A tryptophan in a loop, with a second tryptophan directly beside it, marks one end of the binding site on the calcineurin-like phosphoesterase domain-containing protein from Methanobrevibacter sp. The starting design is a 64-residue minibinder made of two helices joined by a loop. Every structure and outcome described here comes from computation rather than measurement.

Target sequence: MEFYFVNNLNLPLNDRKRKGELYDRYIDEYFLPADVVCIAGGISEFLDIEITFLIKLAQKYPNVYYVYGGCDLKSDIPLDLKFETIKNNFRRLQKNKCTPERLDGNIFSVDELVLGGFMGFDMREDISQWNWWTESKKDYMDFEKERYEKIINKSPVVDVMVSYYEPKAMKIKNESKVWHYGYGNKKEIKESDGKLLITNSCHVENSKFTKHDFLINL

Starting binder sequence: MSKEIKKELVEEYKKEMEEFDKEQDKAEENGFSEDEIYEALDKQNKIQERFRKVVREVREKEKS

Predicted structure:
């Protein structure tokens, strides 16, 4: 089963009057054919753009999973309300290959592979300093730690883990075949003991890695 | 204090979005086409812009 991993799309202005044609071209240019797409945060600051893009992605891929992170957090709308809005738009939509799934302490089975995800945290970052809806660093970190615990309690084996923050930043050991993260605005593949730690920021130009390196057969 | 204002803003947004969603759920039995979704998103964005304006006003007052 082929997985395409990407993060930090940072999509610009809404193109609803053109039926999302800009995002069709963006997907055709920057994405690869795959059975599963994983997005480790950074879709857009704007909810309308996120919905439009996810609709276009769901027309092209049979499995789409994402976490929030980065610019997704800059919305003036609390994240749980943002997600509820996305769900309601997809509930009303007919004829897609899939409904994109937000990873928030849940797991999915994809062709016998276990996939899970959560946003995570960085011990050195205080989201409450710039996100008005986040009341304290401790509460946010406790919330995200609970999300991770929820995943590992449901399945002792997680083949693919998706997060925005790197497992090292959370003091979590990578136990997955692939751990995909979004933080750091880079393209990177690290291998240790047959396990991959990867990030594929969309707009990074000066890297030895290209988008083709993030199409992984599992 | 700020916590209570945030709670009130969230409840007002939820109420407005629930009313919007009920109106949209009266749509066709077979669900929305992509074009109908984009039309609904225009209306939805107006609700969100009003909410963003109120949030920005509250945040400005907190800085004063």
């Amino acid at each position: 089963m082929e997985f395409y991993f990407v993060n930090n799309l940072n999509l610009p202005l809404n193109d609803r009057k053109r039926k999302g044609e800009l995002y069709d071209r963006y997907i055709d240019e920057y994405f690869l054919p795959a059975d599963v797409v994983c997005i480790a945060g950074g879709i857009s600051e704007f909810l309308d753009i996120e919905i439009t893009f996810l609709i276009k992605l769901a027309q092209k891929y049979p499995n789409v999973y994402y976490v929030y992170g980065g610019c997704d957090l800059k919305s003036d709308i609390p994240l749980d309300l943002k997600f509820e809005t996305i769900k309601n738009n997809f509930r009303r939509l007919q004829k897609n290959k899939c409904t994109p799934e937000r990873l928030d302490g849940n797991i999915f089975s994809v062709d016998e592979l276990v996939l899970g995800g959560f946003m995570g945290f960085d011990m050195r970052e205080d989201i409450s300093q710039w996100n008005w809806w986040t009341e304290s660093k401790k509460d946010y970190m406790d919330f995200e730690k609970e999300r991770y615990e929820k995943i590992i309690n449901k399945s002792p084996v997680v083949d693919v883990m998706v997060s925005y923050y790197e497992p090292k930043a959370m003091k979590i050991k990578n136990e997955s075949k692939v751990w995909h993260y979004g933080y750091g605005n880079k393209k990177e593949i690290k291998e240790s003991d047959g396990k991959l730690l990867i990030t594929n920021s969309c707009h990074v130009e000066n890297s030895k890695f290209t988008k083709h390196d993030f199409l992984i057969n599992l | 204090m700020s916590k209570e204002i945030k709670k009130e803003l969230v409840e007002e947004y939820k109420k407005e979005m629930e009313e919007f969603d009920k109106e949209q759920d009266k749509a066709e039995e077979n669900g929305f086409s992509e074009d109908e979704i984009y039309e609904a998103l225009d209306k939805q964005n107006k609700i969100q812009e009003r909410f963003r304006k109120v949030v920005r006003e509250v945040r400005e007052k907190e800085k004063s």

The binder's two ends flank target Trp132 and Trp133, its helices cross target Ile77 and Leu81, and its loop lies near target Arg92 and Gln94. Each candidate changes the best design so far and is compared with it.

The first candidate changes Gln24 to Ala, Asn30 to Tyr and Phe32 to Thr, and is predicted to bind better. Ala24 still rests against target Arg92, while Tyr30 has no stable contact in this model. Thr32 lies against target Gln94, giving up the hold of Phe32 on Arg92 and its backbone hydrogen bonds. No single change can be credited, and all three are carried forward.

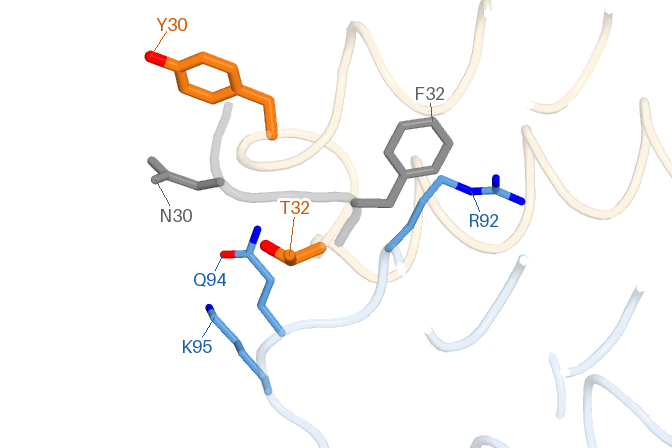
Phe32 to Thr and Asn30 to Tyr near target Arg92, Gln94 and Lys95, with old side chains gray, new ones orange and target residues blue. Dashes in these pictures mark polar contacts in a single prediction; the description keeps to bonds found in a majority of the models.

Changing Glu39 to Ala in the second helix leaves predicted affinity about the same. Neither side chain engages the target consistently, which probably explains the tolerance. Glu39 stays.

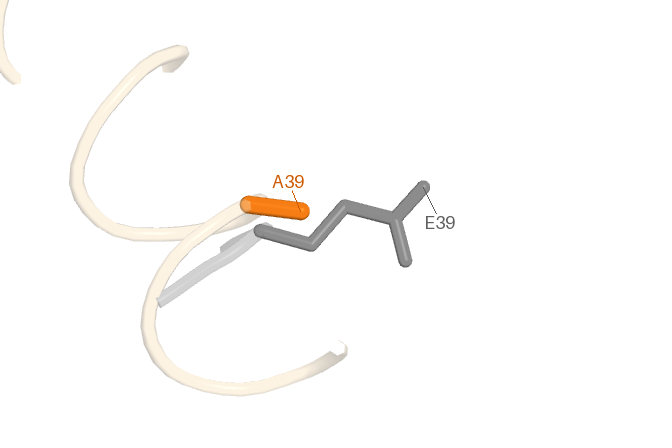
Glu39 to Ala, with no target residue close enough to draw.

With Leu41 to Ser, Gln48 to Asp and Arg59 to Lys, all in the second helix, the binder is predicted to bind much more weakly. Ser41 trades nonpolar contact with target Ile51 for hydrogen bonds to target Asp48 and Thr52. The binder's new aspartate loses contact with target Leu47 and the backbone of target Asp48, whereas Lys59 keeps the salt bridge to target Asp76. Lost hydrophobic packing is a plausible cause, and the set is dropped.

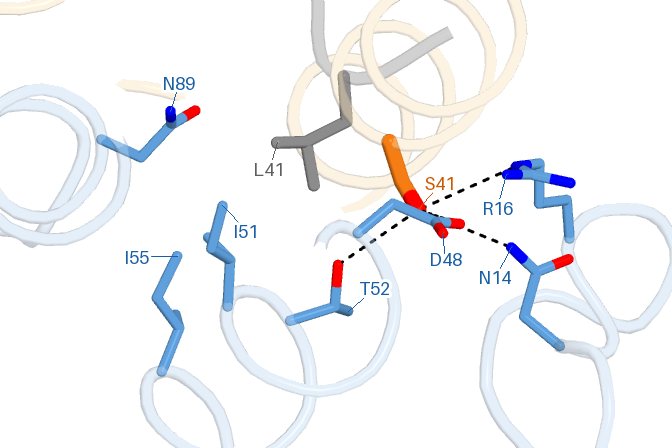
Leu41 to Ser among target residues including Asp48, Ile51 and Thr52.

Ile37 to Thr, early in the second helix, is expected to reduce affinity. Both residues touch target Leu93, but the smaller, more polar threonine probably covers that leucine less well. Ile37 is retained.

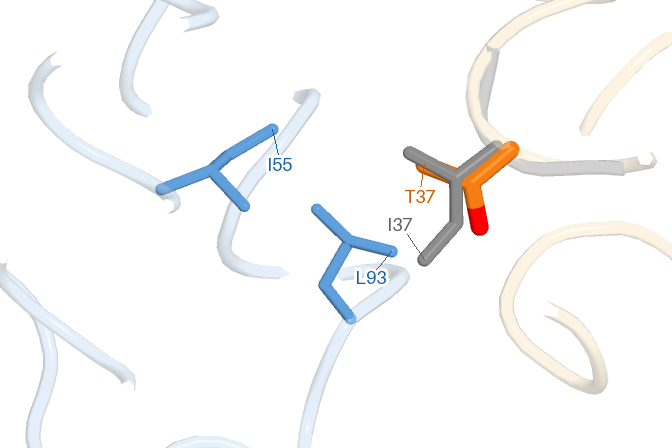
Ile37 to Thr beside target Ile55 and Leu93.

A candidate changing Gln48 to Met is predicted to bind worse and is discarded. Methionine preserves packing against target Leu47 and Ile77 but cannot reproduce the amide's hydrogen bond to the backbone of target Asp48. That may contribute, although the bond also disappears with Ala39 at no evident cost.

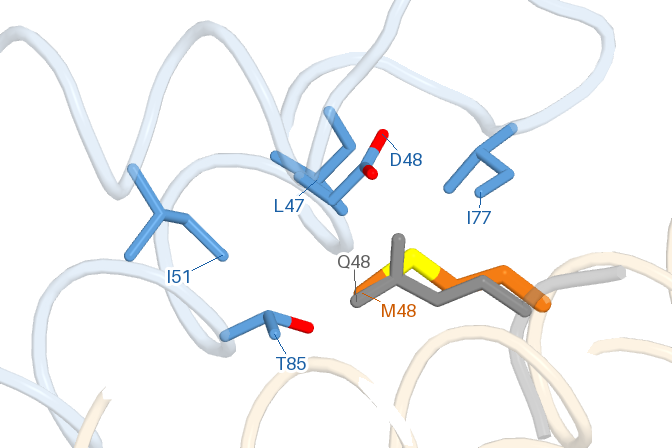
Gln48 to Met near target Leu47, Asp48 and Ile77.

Val10 to Trp, in the first helix, is expected to reduce affinity sharply. The indole keeps the valine's partners, target Leu81 and Trp133, and adds Pro78, but binder Tyr13 loses its hydrogen bond to target Thr85. The extra bulk may displace the helix, and Val10 stays.

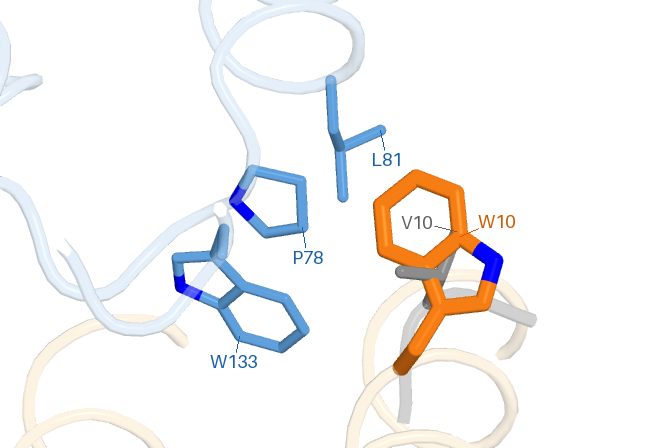
Val10 to Trp against target Pro78, Leu81 and Trp133.

When Tyr13 is changed to Lys, the binder is predicted to bind far worse. Tyrosine lies against target Ile77 and Leu81 and hydrogen-bonds to Thr85. The rejected variant cannot be placed reliably, so its contacts are unknown, though a charged, flexible chain seems ill suited to this nonpolar patch.

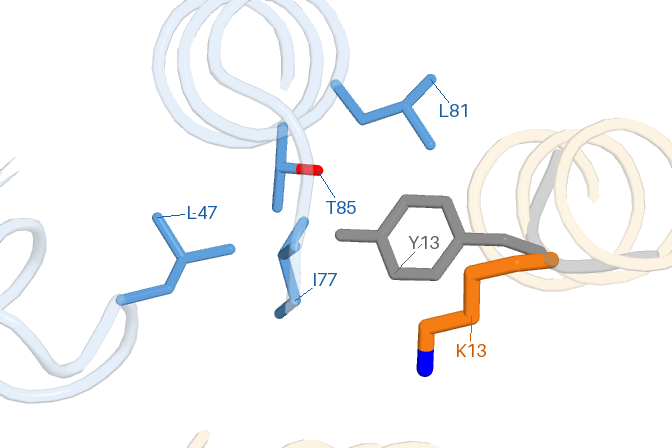
Tyr13 to Lys, laid onto the earlier design's pose, near target Ile77, Leu81 and Thr85.

Together, Val10 to Phe, Glu29 to Ser and Glu62 to Val are expected to reduce affinity greatly. Phe10 reaches target Pro78 but leaves Trp133, and binder Tyr13 again loses its hydrogen bond. Val62 gives up the glutamate's packing and hydrogen bond with target Trp132, while loop position 29 has no regular partner either way. Crowding at position 10 would fit, but is not isolated here. None is kept.

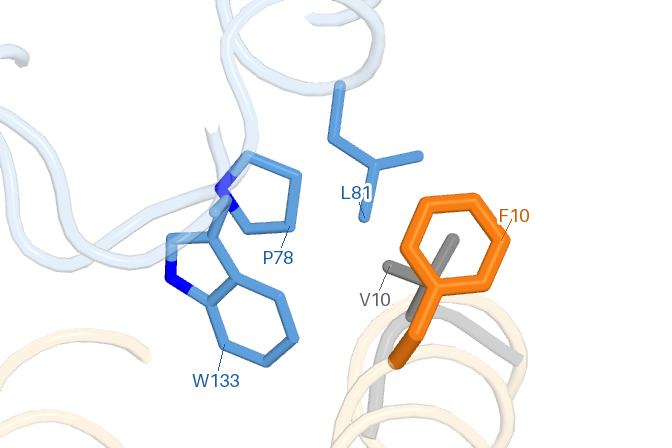
Val10 to Phe near target Pro78, Leu81 and Trp133.

The next candidate changes Lys6 to Gln, Lys14 to Leu and Phe20 to Tyr in the first helix, and is predicted to bind much more weakly. Gln6 still meets target Trp133 but loses the lysine's packing and backbone hydrogen bond with Trp132, from which binder Leu9 and Val58 also withdraw. Leu14 stays on target Leu81, and position 20 only grazes the target before and after. A looser grip on Trp132 may explain this rejected set.

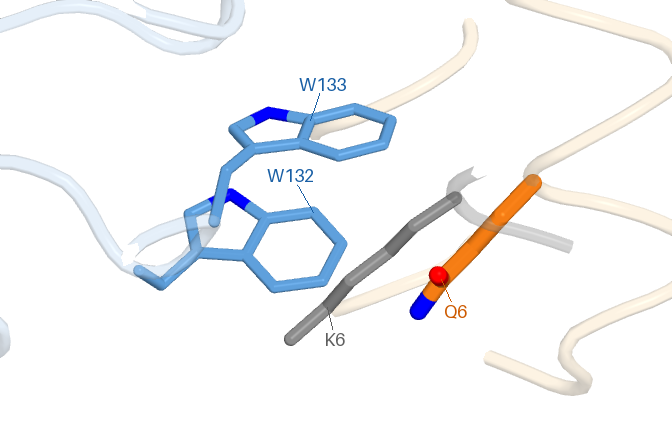
Lys6 to Gln beside target Trp132 and Trp133.

Combining Lys6 to Trp, Tyr13 to Phe and Asp25 to Glu is expected to reduce affinity substantially. Trp6 contacts target Pro78, Trp132 and Thr134 without the lysine's backbone hydrogen bond. Phe13 keeps its packing but has no hydroxyl for target Thr85, and Glu25 pairs with target Arg91 but no longer Arg92. Any of these losses could matter, and the set is dropped.

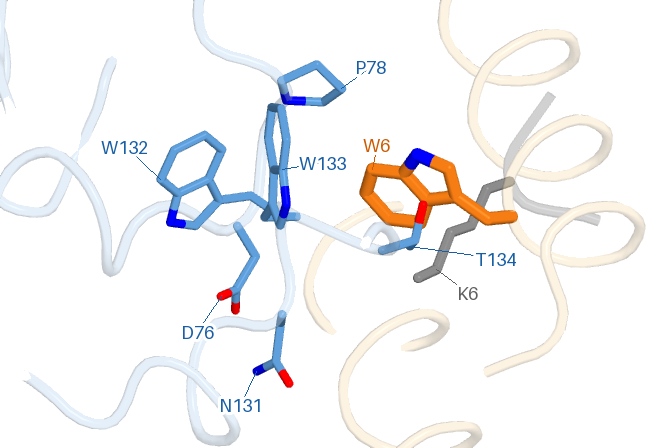
Lys6 to Trp among target residues including Pro78, Trp132, Trp133 and Thr134.

Tyr13 to Leu on its own is predicted to bind far worse. Leucine still touches target Ile77 and Leu81 but offers nothing to Thr85. Like lysine and phenylalanine, it lacks a phenol group, suggesting that the site wants ring and hydroxyl together. Tyr13 remains.

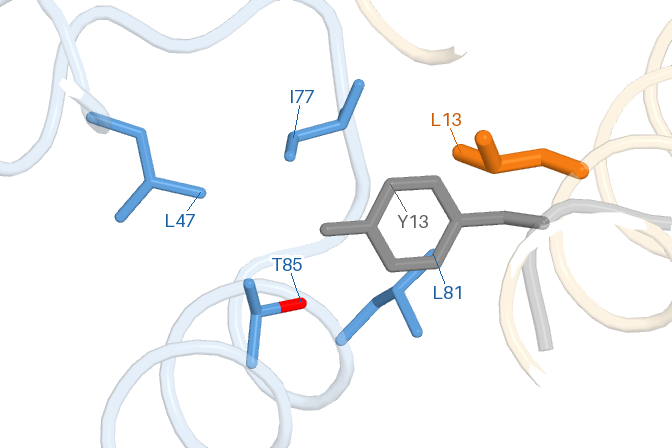
Tyr13 to Leu near target Ile77, Leu81 and Thr85.

A candidate carrying Asp21 to Glu, Phe51 to Trp and Arg52 to Tyr is predicted to bind much more weakly. Glu21 holds target Asn88 but loses the salt bridge to Arg92. In the second helix, Trp51 keeps target Ile77 and Trp133 but loses Pro78, and Tyr52 meets target Asp76 and Ile77 as arginine does, without a complementary charge. Their separate effects are unresolved, and none is adopted.

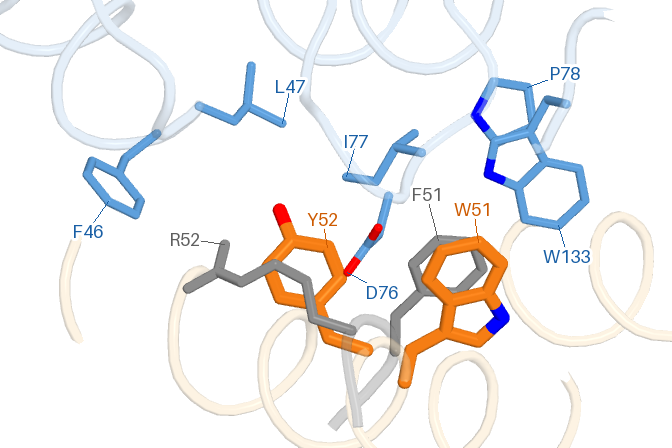
Phe51 to Trp and Arg52 to Tyr near target Asp76, Ile77, Pro78 and Trp133.

Asp25 to Val, late in the first helix, makes little difference to predicted affinity. Its salt bridges to target Arg91 and Arg92 vanish, but binder Glu23 and the backbone of Phe20 engage Arg92 and may compensate. Asp25 is left in place.

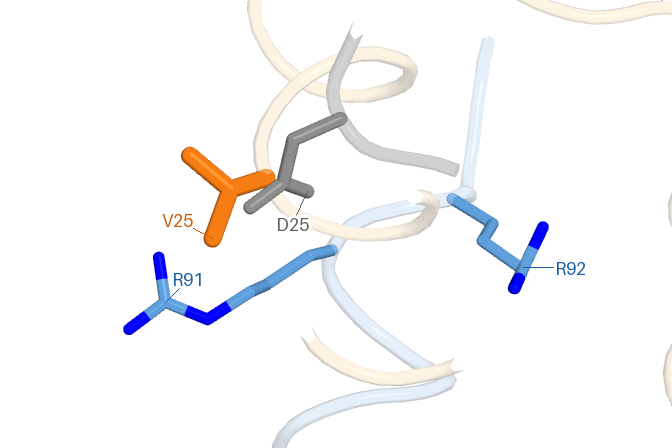
Asp25 to Val beside target Arg91 and Arg92.

Lys14 to Arg is expected to enhance affinity. Arginine keeps the contact with target Leu81 and adds a salt bridge to Glu84, probably because its longer, broader side chain reaches the carboxylate more easily. Binder Leu9 also gains contact with target Trp133. Arg14 joins the best design so far.

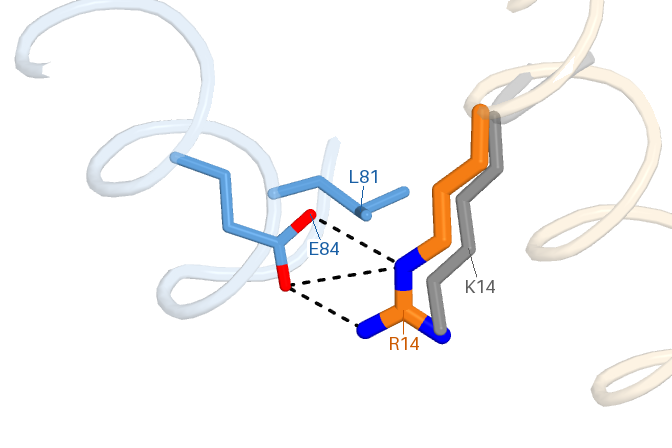
Lys14 to Arg near target Leu81 and Glu84.

With Glu34 to Met, Gln48 to Thr and Phe51 to Asn in the second helix, the binder is predicted to bind far worse. Met34 loses a hydrogen bond to target Gln59, and the shorter Thr48 and Asn51 only skim the surface, giving up packing on target Leu47, Ile77, Pro78 and Trp133. Uncovering that hydrophobic patch is a likely cause, and the set is discarded.

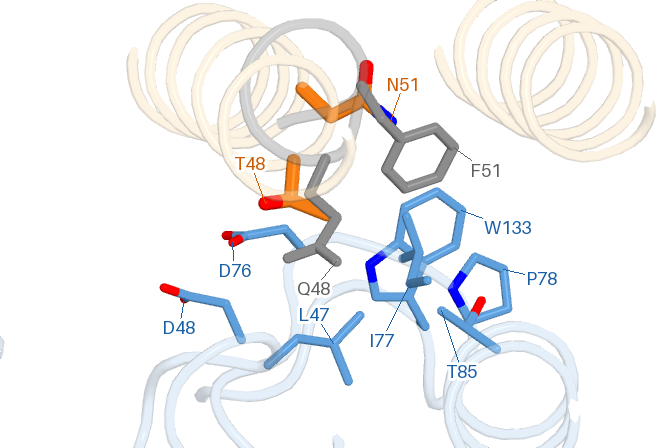
Gln48 to Thr and Phe51 to Asn near target Leu47, Ile77, Pro78 and Trp133.

Changing Tyr30 to His in the loop is expected to reduce affinity. In the model containing Arg14, Tyr30 hydrogen-bonds to target Asn89 and rests on Arg92. Histidine does neither, perhaps for lack of reach, and binder Gly31 and Thr32 also release target Gln94. Tyr30 is kept.

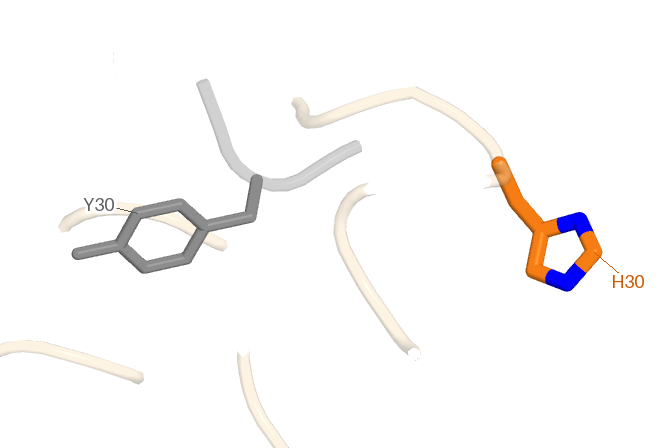
Tyr30 to His, with the old binder laid onto the new pose and no target residue close enough to draw.

The candidate changing Ile37 to Tyr is predicted to bind much more weakly and is rejected. The ring contacts target Ile55 instead of Leu93, and binder Tyr30 loses both its contacts. Taken with the threonine result, this suggests that the space suits a medium-sized aliphatic residue.

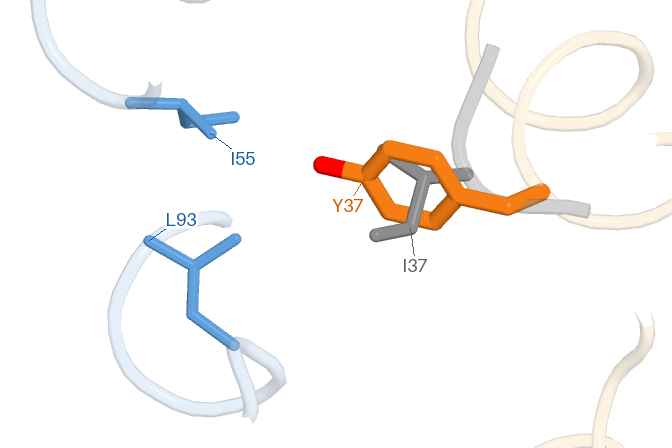
Ile37 to Tyr near target Ile55 and Leu93.

The best design overall carries Lys14 to Arg, Gln24 to Ala, Asn30 to Tyr and Phe32 to Thr. It is predicted to bind far more tightly than the starting design, with a confidently modelled interface.

Final binder sequence: MSKEIKKELVEEYRKEMEEFDKEADKAEEYGTSEDEIYEALDKQNKIQERFRKVVREVREKEKS

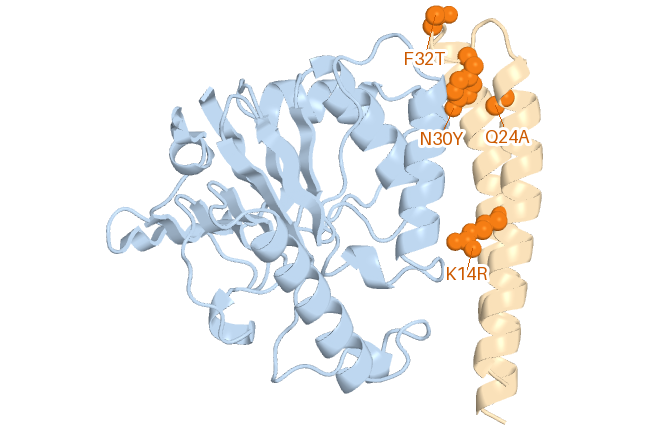
The final complex, with the target pale blue, the binder pale orange and side chains that differ from the start as orange spheres.

Against this target, the predictions favor close-fitting hydrophobic residues supported by well-placed polar groups. Single changes support a compact Val10 against target Leu81 and Trp133, Tyr13 with its hydroxyl on target Thr85, and Arg14 reaching target Glu84. They also support Tyr30 by target Asn89 and Arg92, an aliphatic Ile37 on target Leu93, and the amide of Gln48 beside target Leu47 and Ile77. Evidence from combined changes, which is less certain, favors nonpolar Leu41 and Phe51 on the target's hydrophobic surface, and Lys6 and Glu62 hydrogen-bonded around target Trp132. Binder positions 25 and 39 tolerate the one change tested alone at each. The predictions argue against bulky rings at binder positions 10 and 37, replacing Tyr13, and putting short polar side chains over the target's nonpolar patches.